CysO, a bacterial sulfur carrier protein, is the target, and the binder is a 90-residue minibinder.

Target, CysO: MNVTVSIPTILRPHTGGQKRVSASGDTLGAVISDLEANYSGISERLVDNGKLHRFVNIYVNDEDVRFSGGLDTEIADGDSVTILPAVAGG
Binder, first parent: SNNSGSSRSVERVKEIISKLIKLLKGYFSEEMIITIEEKLEEAETEEELRNAARFIKILAREHLPPSQSFIAAFVMKQVGLIREAIDKIQ

Structure prediction before any mutation:
């Protein structure tokens, strides 16, 4: 499955300044692994010990993935993934 | 160009959403504002506009504290009106 991933400004050093990148995977976890393969270091900002990092929120088609299975959230072709830092760090 | 269905109506809806975003700058984090603005800037279809409006609603629900419930209610009402305006493009 191919998706467009929107990168928050604080993570753009990992993508060379790109605000949107393409990635592939059948689940959010696979998409993040694909991102890491192309943008070294980005996965450790998104995943901590096999779970979504506490200080990031991720939305698939504008739905918060914490309510759809986290890293196991299924990805369809053409889905939109949005990454935001969590408010708690404010 | 004026070729994507009712392009004047799409631009009208974008203006309404943009005004809502400006009001939210005092309540949403800088990163949330940037992300919403980028989604709006790239939106070209009714579906993309609907997604942007829905995202604003989700962020307001998740990120505005209980002490700002008046703002959250205002956002919910404005998003509802925006979605009605989008429905009329069809």
């Amino acid at each position: 499955m191919n998706v467009t991933v929107s990168i928050p400004t604080i993570l753009r050093p990992h993508t060379g300044g790109q605000k949107r990148v393409s990635a592939s995977g059948d689940t959010l976890g696979a998409v993040i692994s694909d991102l890491e393969a192309n943008y070294s270091g980005i996965s450790e900002r998104l995943v901590d010990n096999g779970k979504l990092h506490r200080f990031v929120n991720i939305y698939v088609n504008d739905e918060d993935v914490r309510f759809s299975g986290g890293l196991d959230t299924e990805i369809a072709d053409g889905d939109s993934v949005t990454i935001l830092p969590a408010v708690a760090g404010g | 160009s004026n070729n994507s269905g009712s392009s004047r109506s799409v631009e009208r809806v974008k203006e309404i959403i943009s005004k809502l975003i400006k009001l939210l700058k005092g309540y949403f984090s800088e990163e949330m504002i940037i992300t919403i603005e980028e989604k709006l800037e790239e939106a070209e279809t009714e579906e993309e506009l609907r997604n942007a409006a829905r995202f604003i609603k989700i962020l307001a629900r998740e990120h505005l504290p209980p002490s700002q419930s008046f703002i959250a209610a205002f956002v919910m009402k404005q998003v509802g009106l925006i979605r009605e305006a989008i429905d009329k493009i069809q």

The structures here are computed, and each ranking rests on predicted interface scores, not on measured affinities.

### Design 1: Glu38Leu, Glu42Lys, Glu62Gln

The edits removed three acids from the binder. On helix 2, Glu38 formed a salt bridge with CysO's Arg12 and lay against its Lys19, while Glu42 paired with Arg20. On helix 3, Glu62 hydrogen-bonded to Tyr59 but sat near Asp64, a like charge.

The design ranked far worse, and the parent stayed. The model gave no trustworthy placement for the new side chains. A likely reason is charge: Leu38 could not pair with a base, and Lys42 would repel Arg20. The three effects cannot be separated.

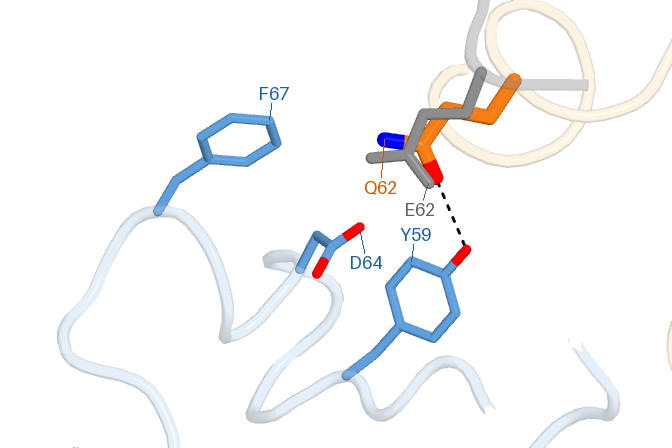
Glu62Gln near CysO's Tyr59, Asp64 and Phe67, with the old side chain in gray, the new one in orange and the target's residues in blue. The close-ups each come from a single predicted structure, whose polar contacts are dashed; only those that persist from model to model count as bonds in the text.

### Design 2: Glu38Ile, Lys39Val, Asn51Asp

Glu38 again lost its acid. Its neighbor Lys39 formed a salt bridge with CysO's Asp62 and a hydrogen bond to Thr82. Asn51, at the start of helix 3, made only slight contact with Asp62.

This combination was predicted to diminish binding by a large margin, so the parent was kept. No reliable pose emerged to show new contacts. All three edits plausibly hurt the charge match: two removed a charge that had a partner, and Asp51 put an acid near CysO's Asp62.

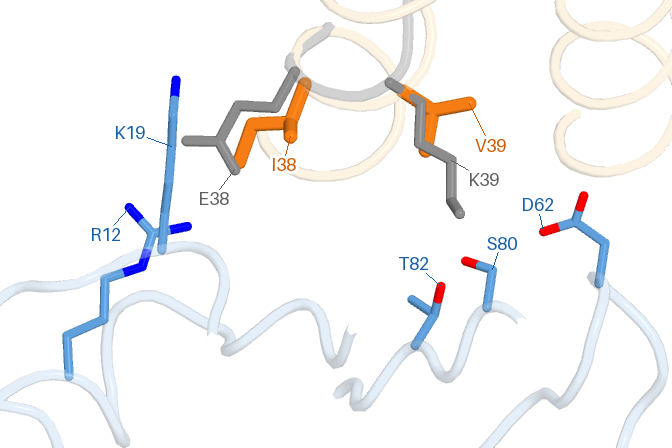
Glu38Ile and Lys39Val, laid onto the parent's pose, near CysO's Arg12, Lys19, Asp62, Ser80 and Thr82.

### Design 3: Phe55Lys

Phe55, on helix 3, lay against four CysO residues: Tyr59, Asp62, Thr82 and Leu84. This single edit replaced its aromatic ring with a flexible, positively charged chain.

Binding was predicted to drop sharply, and the parent did not change. Because nothing else was altered, the loss belongs to this edit. The model could not place Lys55 with confidence, but the probable cause is the loss of a broad nonpolar surface against Tyr59 and Leu84, which a nearby acid, Asp62, did not make up for.

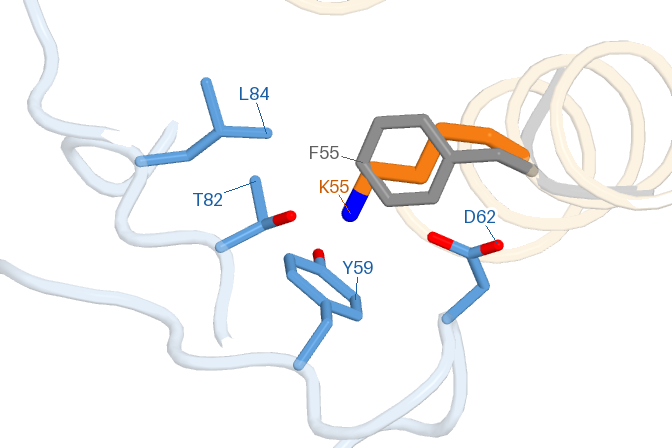
Phe55Lys, laid onto the parent's pose, beside CysO's Tyr59, Asp62, Thr82 and Leu84.

### Design 4: Leu59Asn, Glu62Val, His63Ser

These edits fell together near the end of helix 3. Leu59 packed against CysO's Tyr59 and Leu84, and both Glu62 and His63 hydrogen-bonded to Tyr59.

The result ranked far worse than the parent, which carried forward. With no dependable pose, the new contacts are unknown. The edits appear to have reversed the local pattern, placing a polar side chain where a greasy one had packed and a greasy one where an acid had bonded. Which edit cost most cannot be told.

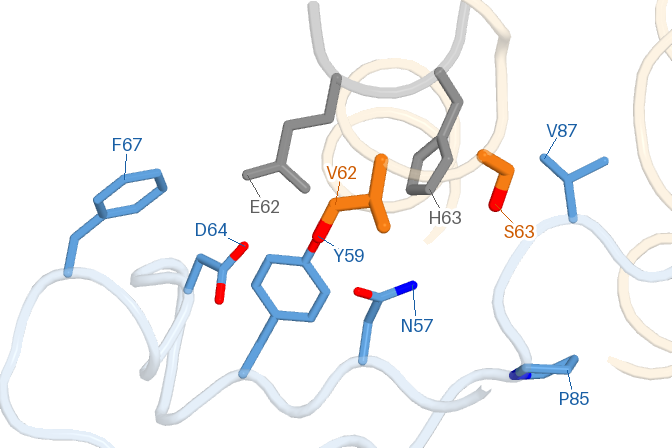
Glu62Val and His63Ser near CysO's Asn57, Tyr59, Asp64, Phe67, Pro85 and Val87.

### Design 5: Glu31Ala, Arg54Ala

Glu31, at the start of helix 2, touched CysO's Pro8, Thr9 and Pro85 and hydrogen-bonded to Thr9, including its backbone. Arg54, on helix 3, formed a salt bridge with Glu63. Both were cut back to alanine.

A large predicted loss followed, and the parent remained in place. The model offered no firm view of the altered interface. Alanine can neither pair with a charge nor hydrogen-bond through its side chain, which probably explains the loss, though the two positions cannot be weighed against each other.

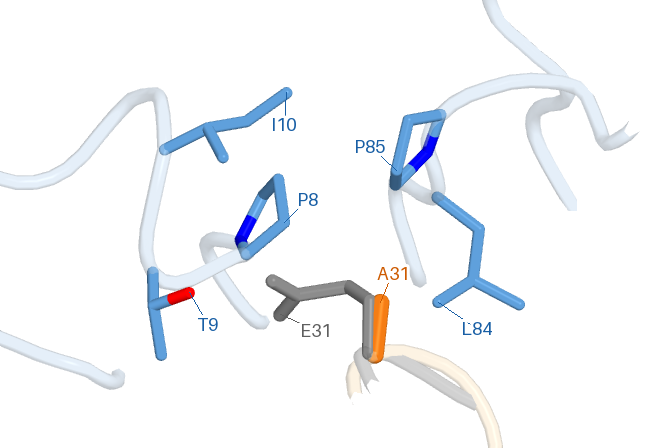
Glu31Ala, laid onto the parent's pose, near CysO's Pro8, Thr9, Ile10, Leu84 and Pro85.

### Design 6: Glu41Gln, Glu42Lys

Both residues sit near the end of helix 2. Glu41 made only passing contact with CysO's Lys19, whereas Glu42 packed against Arg20 and formed a salt bridge with it.

Here too the design ranked far worse, leaving the parent unchanged. No confident arrangement was available for either new residue. The edits took two acids away from a basic patch and added a lysine, so charge repulsion around Arg20 is the likeliest explanation. Glu41Gln may have contributed as well.

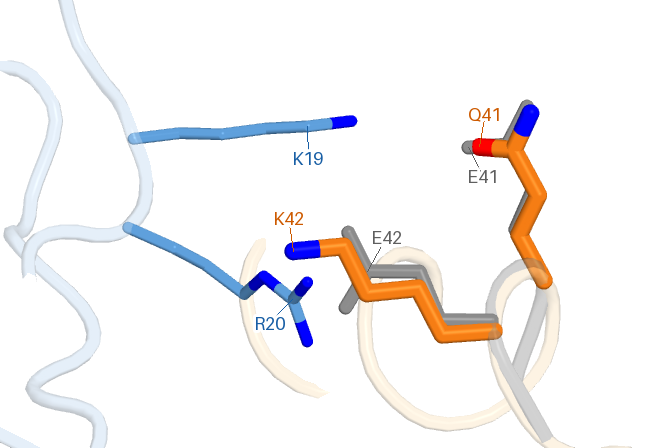
Glu41Gln and Glu42Lys, laid onto the parent's pose, near CysO's Lys19 and Arg20.

### Design 7: Glu42Asp, Arg54Met, Phe55Glu

Glu42Asp kept the acid that faced CysO's Arg20 but shortened it. Arg54Met gave up the charge that paired with Glu63, and Phe55Glu swapped the packed ring for an acid.

Predicted binding diminished greatly, and the parent was retained. The new side chains had no well-defined positions. One likely problem is Glu55, which would have brought a negative charge toward Asp62 in place of a ring. The trial says little about Asp42, whose effect is hidden by the other two.

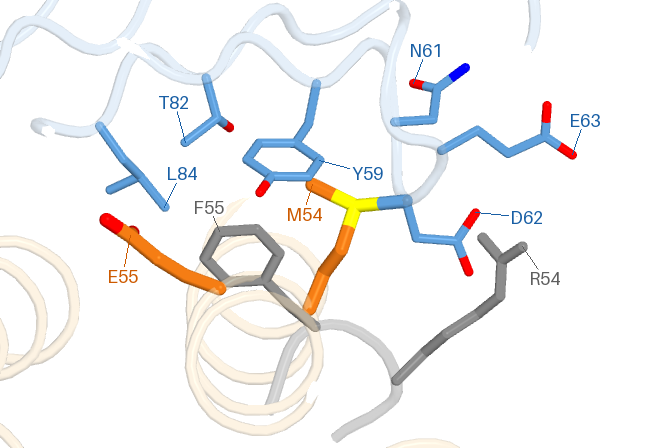
Arg54Met and Phe55Glu near CysO's Tyr59, Asn61, Asp62, Glu63, Thr82 and Leu84.

### Design 8: Glu31Gln, Leu59Pro, Glu62Thr

Glu31Gln kept a similar size and some hydrogen-bonding ability but lost the charge. Leu59Pro changed a residue packed on CysO's Tyr59 and Leu84, and Glu62Thr shortened the side chain that bonded to Tyr59.

The ranking fell far below the parent's, so none of the edits was kept. Again the model committed to no pose. Proline commonly disrupts a helix when placed inside one, so Leu59Pro may have disturbed helix 3 itself, but the other two edits could also have contributed.

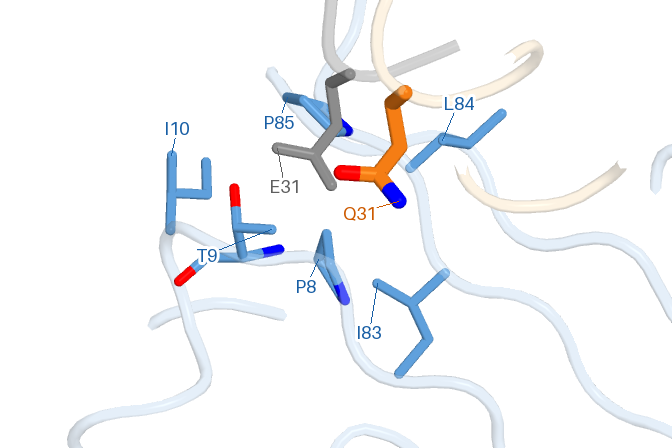
Glu31Gln, laid onto the parent's pose, near CysO's Pro8, Thr9, Ile10, Ile83, Leu84 and Pro85.

### Design 9: Thr35Ser, His63Asn, Asp87Glu

Thr35, on helix 2, packed on CysO's Leu84, and His63 hydrogen-bonded to Tyr59. Asp87, on helix 4, had no steady contact with the target.

The design ranked worse, and the parent held its place. New contacts could not be assigned with confidence. Serine lacks threonine's methyl group, so weaker packing on Leu84 is one possible cause. Asparagine is also smaller than histidine and has no ring, and the trial does not separate the two.

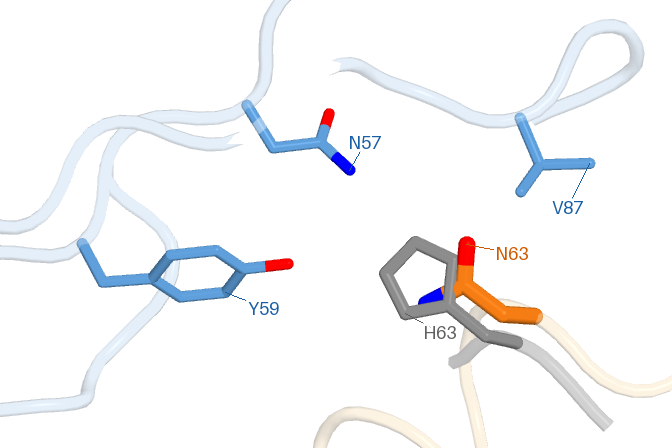
His63Asn near CysO's Asn57, Tyr59 and Val87.

### Design 10: Ser29Thr, Ile34Glu, Asn51Arg

Ser29, in the loop before helix 2, did not steadily touch the target. Ile34 packed on CysO's Thr9, and Asn51 only grazed Asp62.

This design ranked better and became the new parent, carrying all three edits. Glu34 formed salt bridges with Arg12 and Lys19. Arg51 paired with Asp62 and hydrogen-bonded to the backbone of Asn61. Nearby, Glu38 exchanged Arg12 for Lys19 and Arg20, and Thr35 lost its packing on Leu84. The gain probably came from placing charges opposite their partners, although Thr29 was still without contact and no edit was tested alone.

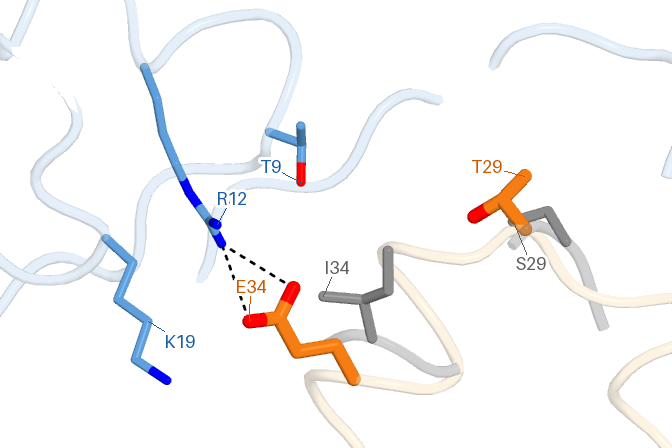
Ser29Thr and Ile34Glu near CysO's Thr9, Arg12 and Lys19.

### Design 11: Glu42Leu, Arg54Met, Glu62Lys

In the new parent, Glu42 still formed its salt bridge with CysO's Arg20, Arg54 paired with Glu63, and Glu62 bonded to Tyr59 beside Asp64.

The outcome was a large predicted loss, and the parent stood. The pose was too uncertain to read. Glu62Lys removed the closeness of like charges at Asp64, yet that did not rescue the design. The loss of the salt bridges at positions 42 and 54 is a reasonable suspect.

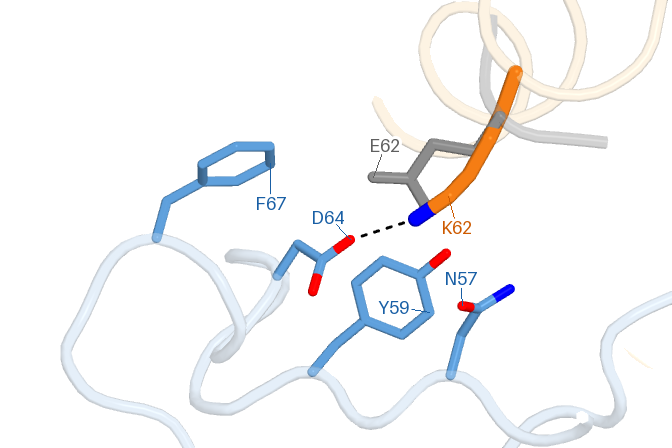
Glu62Lys near CysO's Asn57, Tyr59, Asp64 and Phe67.

### Design 12: Glu38Ser, Phe55Gln

By this point Glu38 bridged CysO's Lys19 and Arg20, and Phe55 packed on Tyr59 and Asp62. The edits made one residue short and uncharged and the other polar.

It ranked far worse, so the parent was not replaced. Neither new side chain could be placed reliably. Serine cannot form a salt bridge, and glutamine lacks an aromatic ring; either loss, or both, could account for the drop.

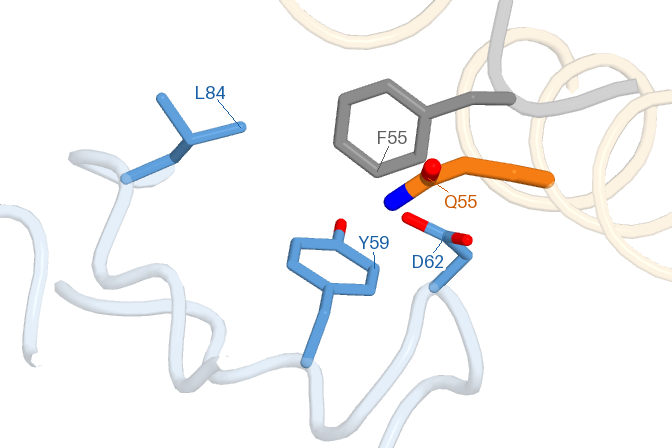
Phe55Gln near CysO's Tyr59, Asp62 and Leu84.

### Design 13: Ile58Tyr

Ile58, on helix 3, skirted CysO's Tyr59, Asp62 and Glu63 without packing firmly on any of them. The single edit put a larger aromatic side chain there.

The variant was predicted to diminish binding, and the parent continued. This time the pose could be read: Tyr58 packed on Glu63, but Arg51 lost its salt bridge with Asp62, Leu59 its packing on Leu84, and Glu62 its hydrogen bond to Tyr59. The bulkier side chain probably disturbed its neighbors and cost more than it gained.

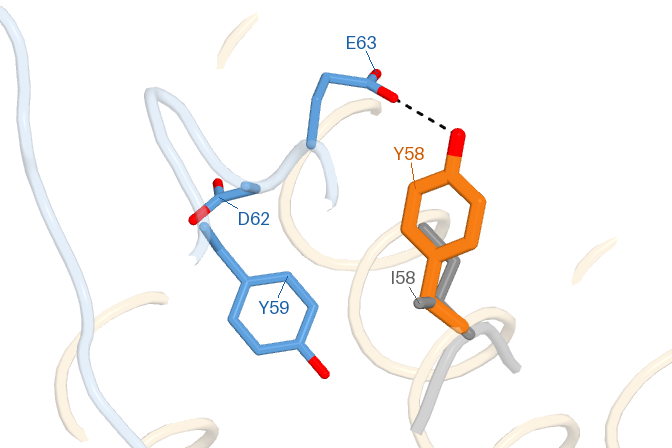
Ile58Tyr near CysO's Tyr59, Asp62 and Glu63.

### Design 14: Glu31Asp

In the parent, Glu31 packed on CysO's Pro8 and Thr9 and hydrogen-bonded to Thr9. The edit kept the negative charge but shortened the side chain by one carbon.

It ranked far better and became the parent. Asp31 kept those contacts, added a hydrogen bond to the backbone of Thr9, and formed a salt bridge with Arg12. As the only edit, it earns the credit. The shorter acid seems to suit this spot better.

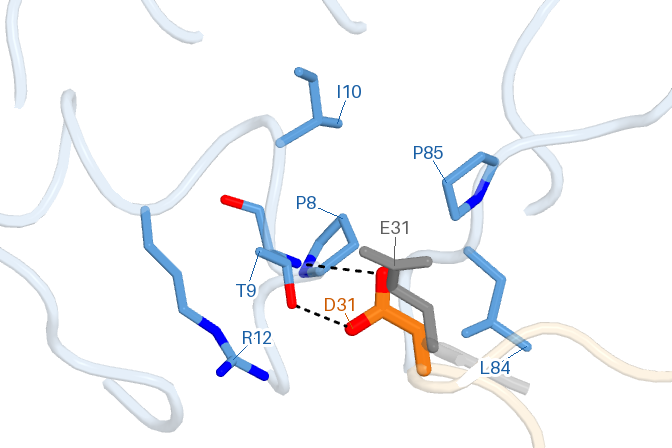
Glu31Asp near CysO's Pro8, Thr9, Ile10, Arg12, Leu84 and Pro85.

### Design 15: Glu38Lys, Glu62Gly

Glu38 was bridging CysO's Lys19 and Arg20. Glu62 hydrogen-bonded to Tyr59 and formed a salt bridge with Arg66, despite Asp64 nearby. One edit reversed a charge, and the other removed a side chain.

Binding was predicted to fall by a wide margin, and the parent stayed. Lys38 lay against Arg20, a like charge, while Gly62 only brushed Asn57 and Val87. Salt bridges from Glu42 to Arg20 and from Arg51 to Asp62 also disappeared. Repulsion at Arg20 probably contributed, but so may the gap at position 62.

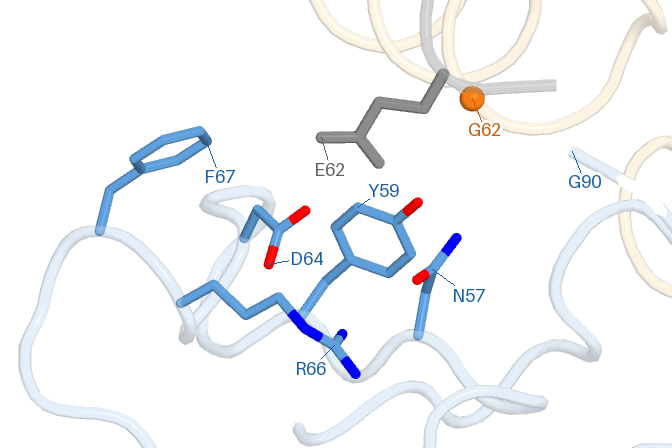
Glu62Gly near CysO's Asn57, Tyr59, Asp64, Arg66, Phe67 and Gly90.

### Design 16: Gly5Ala, Thr35Val

Gly5, on helix 1, did not touch the target. Thr35, in the middle of helix 2, made only light contact with CysO's Thr82 and Leu84.

The pair ranked better and became the parent. Val35 now packed on Thr82, while Ala5 still touched nothing. Valine is close to threonine in size but less polar, which may favor packing here. Even so, Gly5Ala could have helped in some way the contacts do not show.

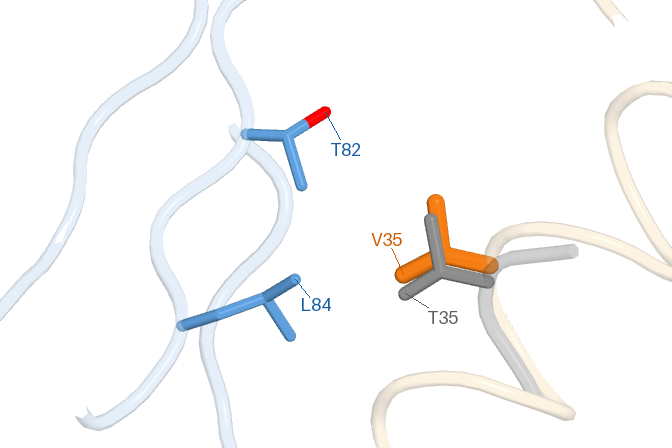
Thr35Val near CysO's Thr82 and Leu84.

### Design 17: Gly26Pro

Gly26 lies near the end of helix 1, away from the interface, and had no steady contact with CysO. The edit exchanged the most flexible residue for a rigid one.

The design ranked about level with the parent, which was therefore kept. Pro26 made no target contact either, so the contacts give no reason to expect a change.

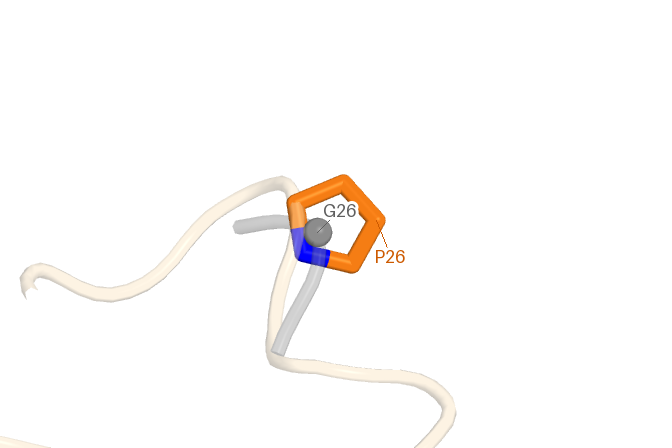
Gly26Pro, at a site with no CysO residue close enough to be drawn.

### The best design overall

The parent left at the end was design 16, which ranked far better than the starting binder. It carried Gly5Ala, Ser29Thr, Glu31Asp, Ile34Glu, Thr35Val and Asn51Arg.

Final binder: SNNSASSRSVERVKEIISKLIKLLKGYFTEDMIEVIEEKLEEAETEEELRRAARFIKILAREHLPPSQSFIAAFVMKQVGLIREAIDKIQ

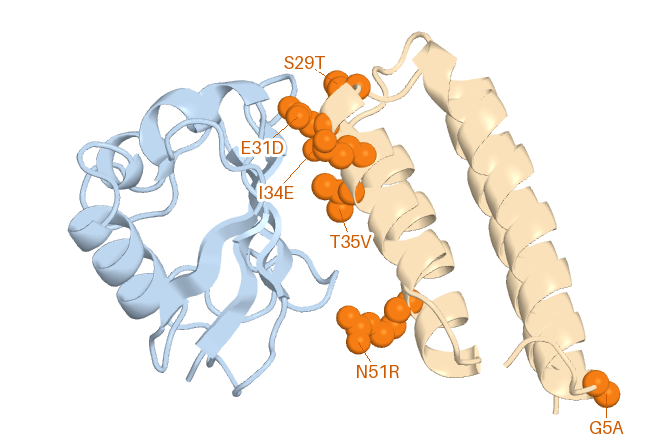
The whole final complex, with CysO in pale blue, the binder in pale orange and the side chains that differ from the start as orange spheres.

### What CysO wants from a binder

The predictions favor acids on helix 2 facing CysO's basic patch of Arg12, Lys19 and Arg20. Asp31 has the clearest support, since it was tested alone. Glu34 arrived in a successful group. Glu38 and Glu42 are best left acidic: every design that replaced either one ranked far worse, though always alongside other edits.

Bases suit the acids at Asp62 and Glu63. Lys39, Arg51 and Arg54 fill that role, with support only from combined edits.

Between these charges, the interface needs nonpolar packing. Phe55 should stay aromatic; lysine alone was costly there, and designs with glutamate or glutamine also did far worse. Leu59 appears to need its greasy side chain, and Val35 may be a modest help.

Glu62 and His63 are best kept near Tyr59. No replacement at either site appeared in a design that ranked better, but none was tried alone.

What to avoid is a base facing Arg20, an acid near Asp62, a polar residue in place of Phe55, or added bulk at Ile58.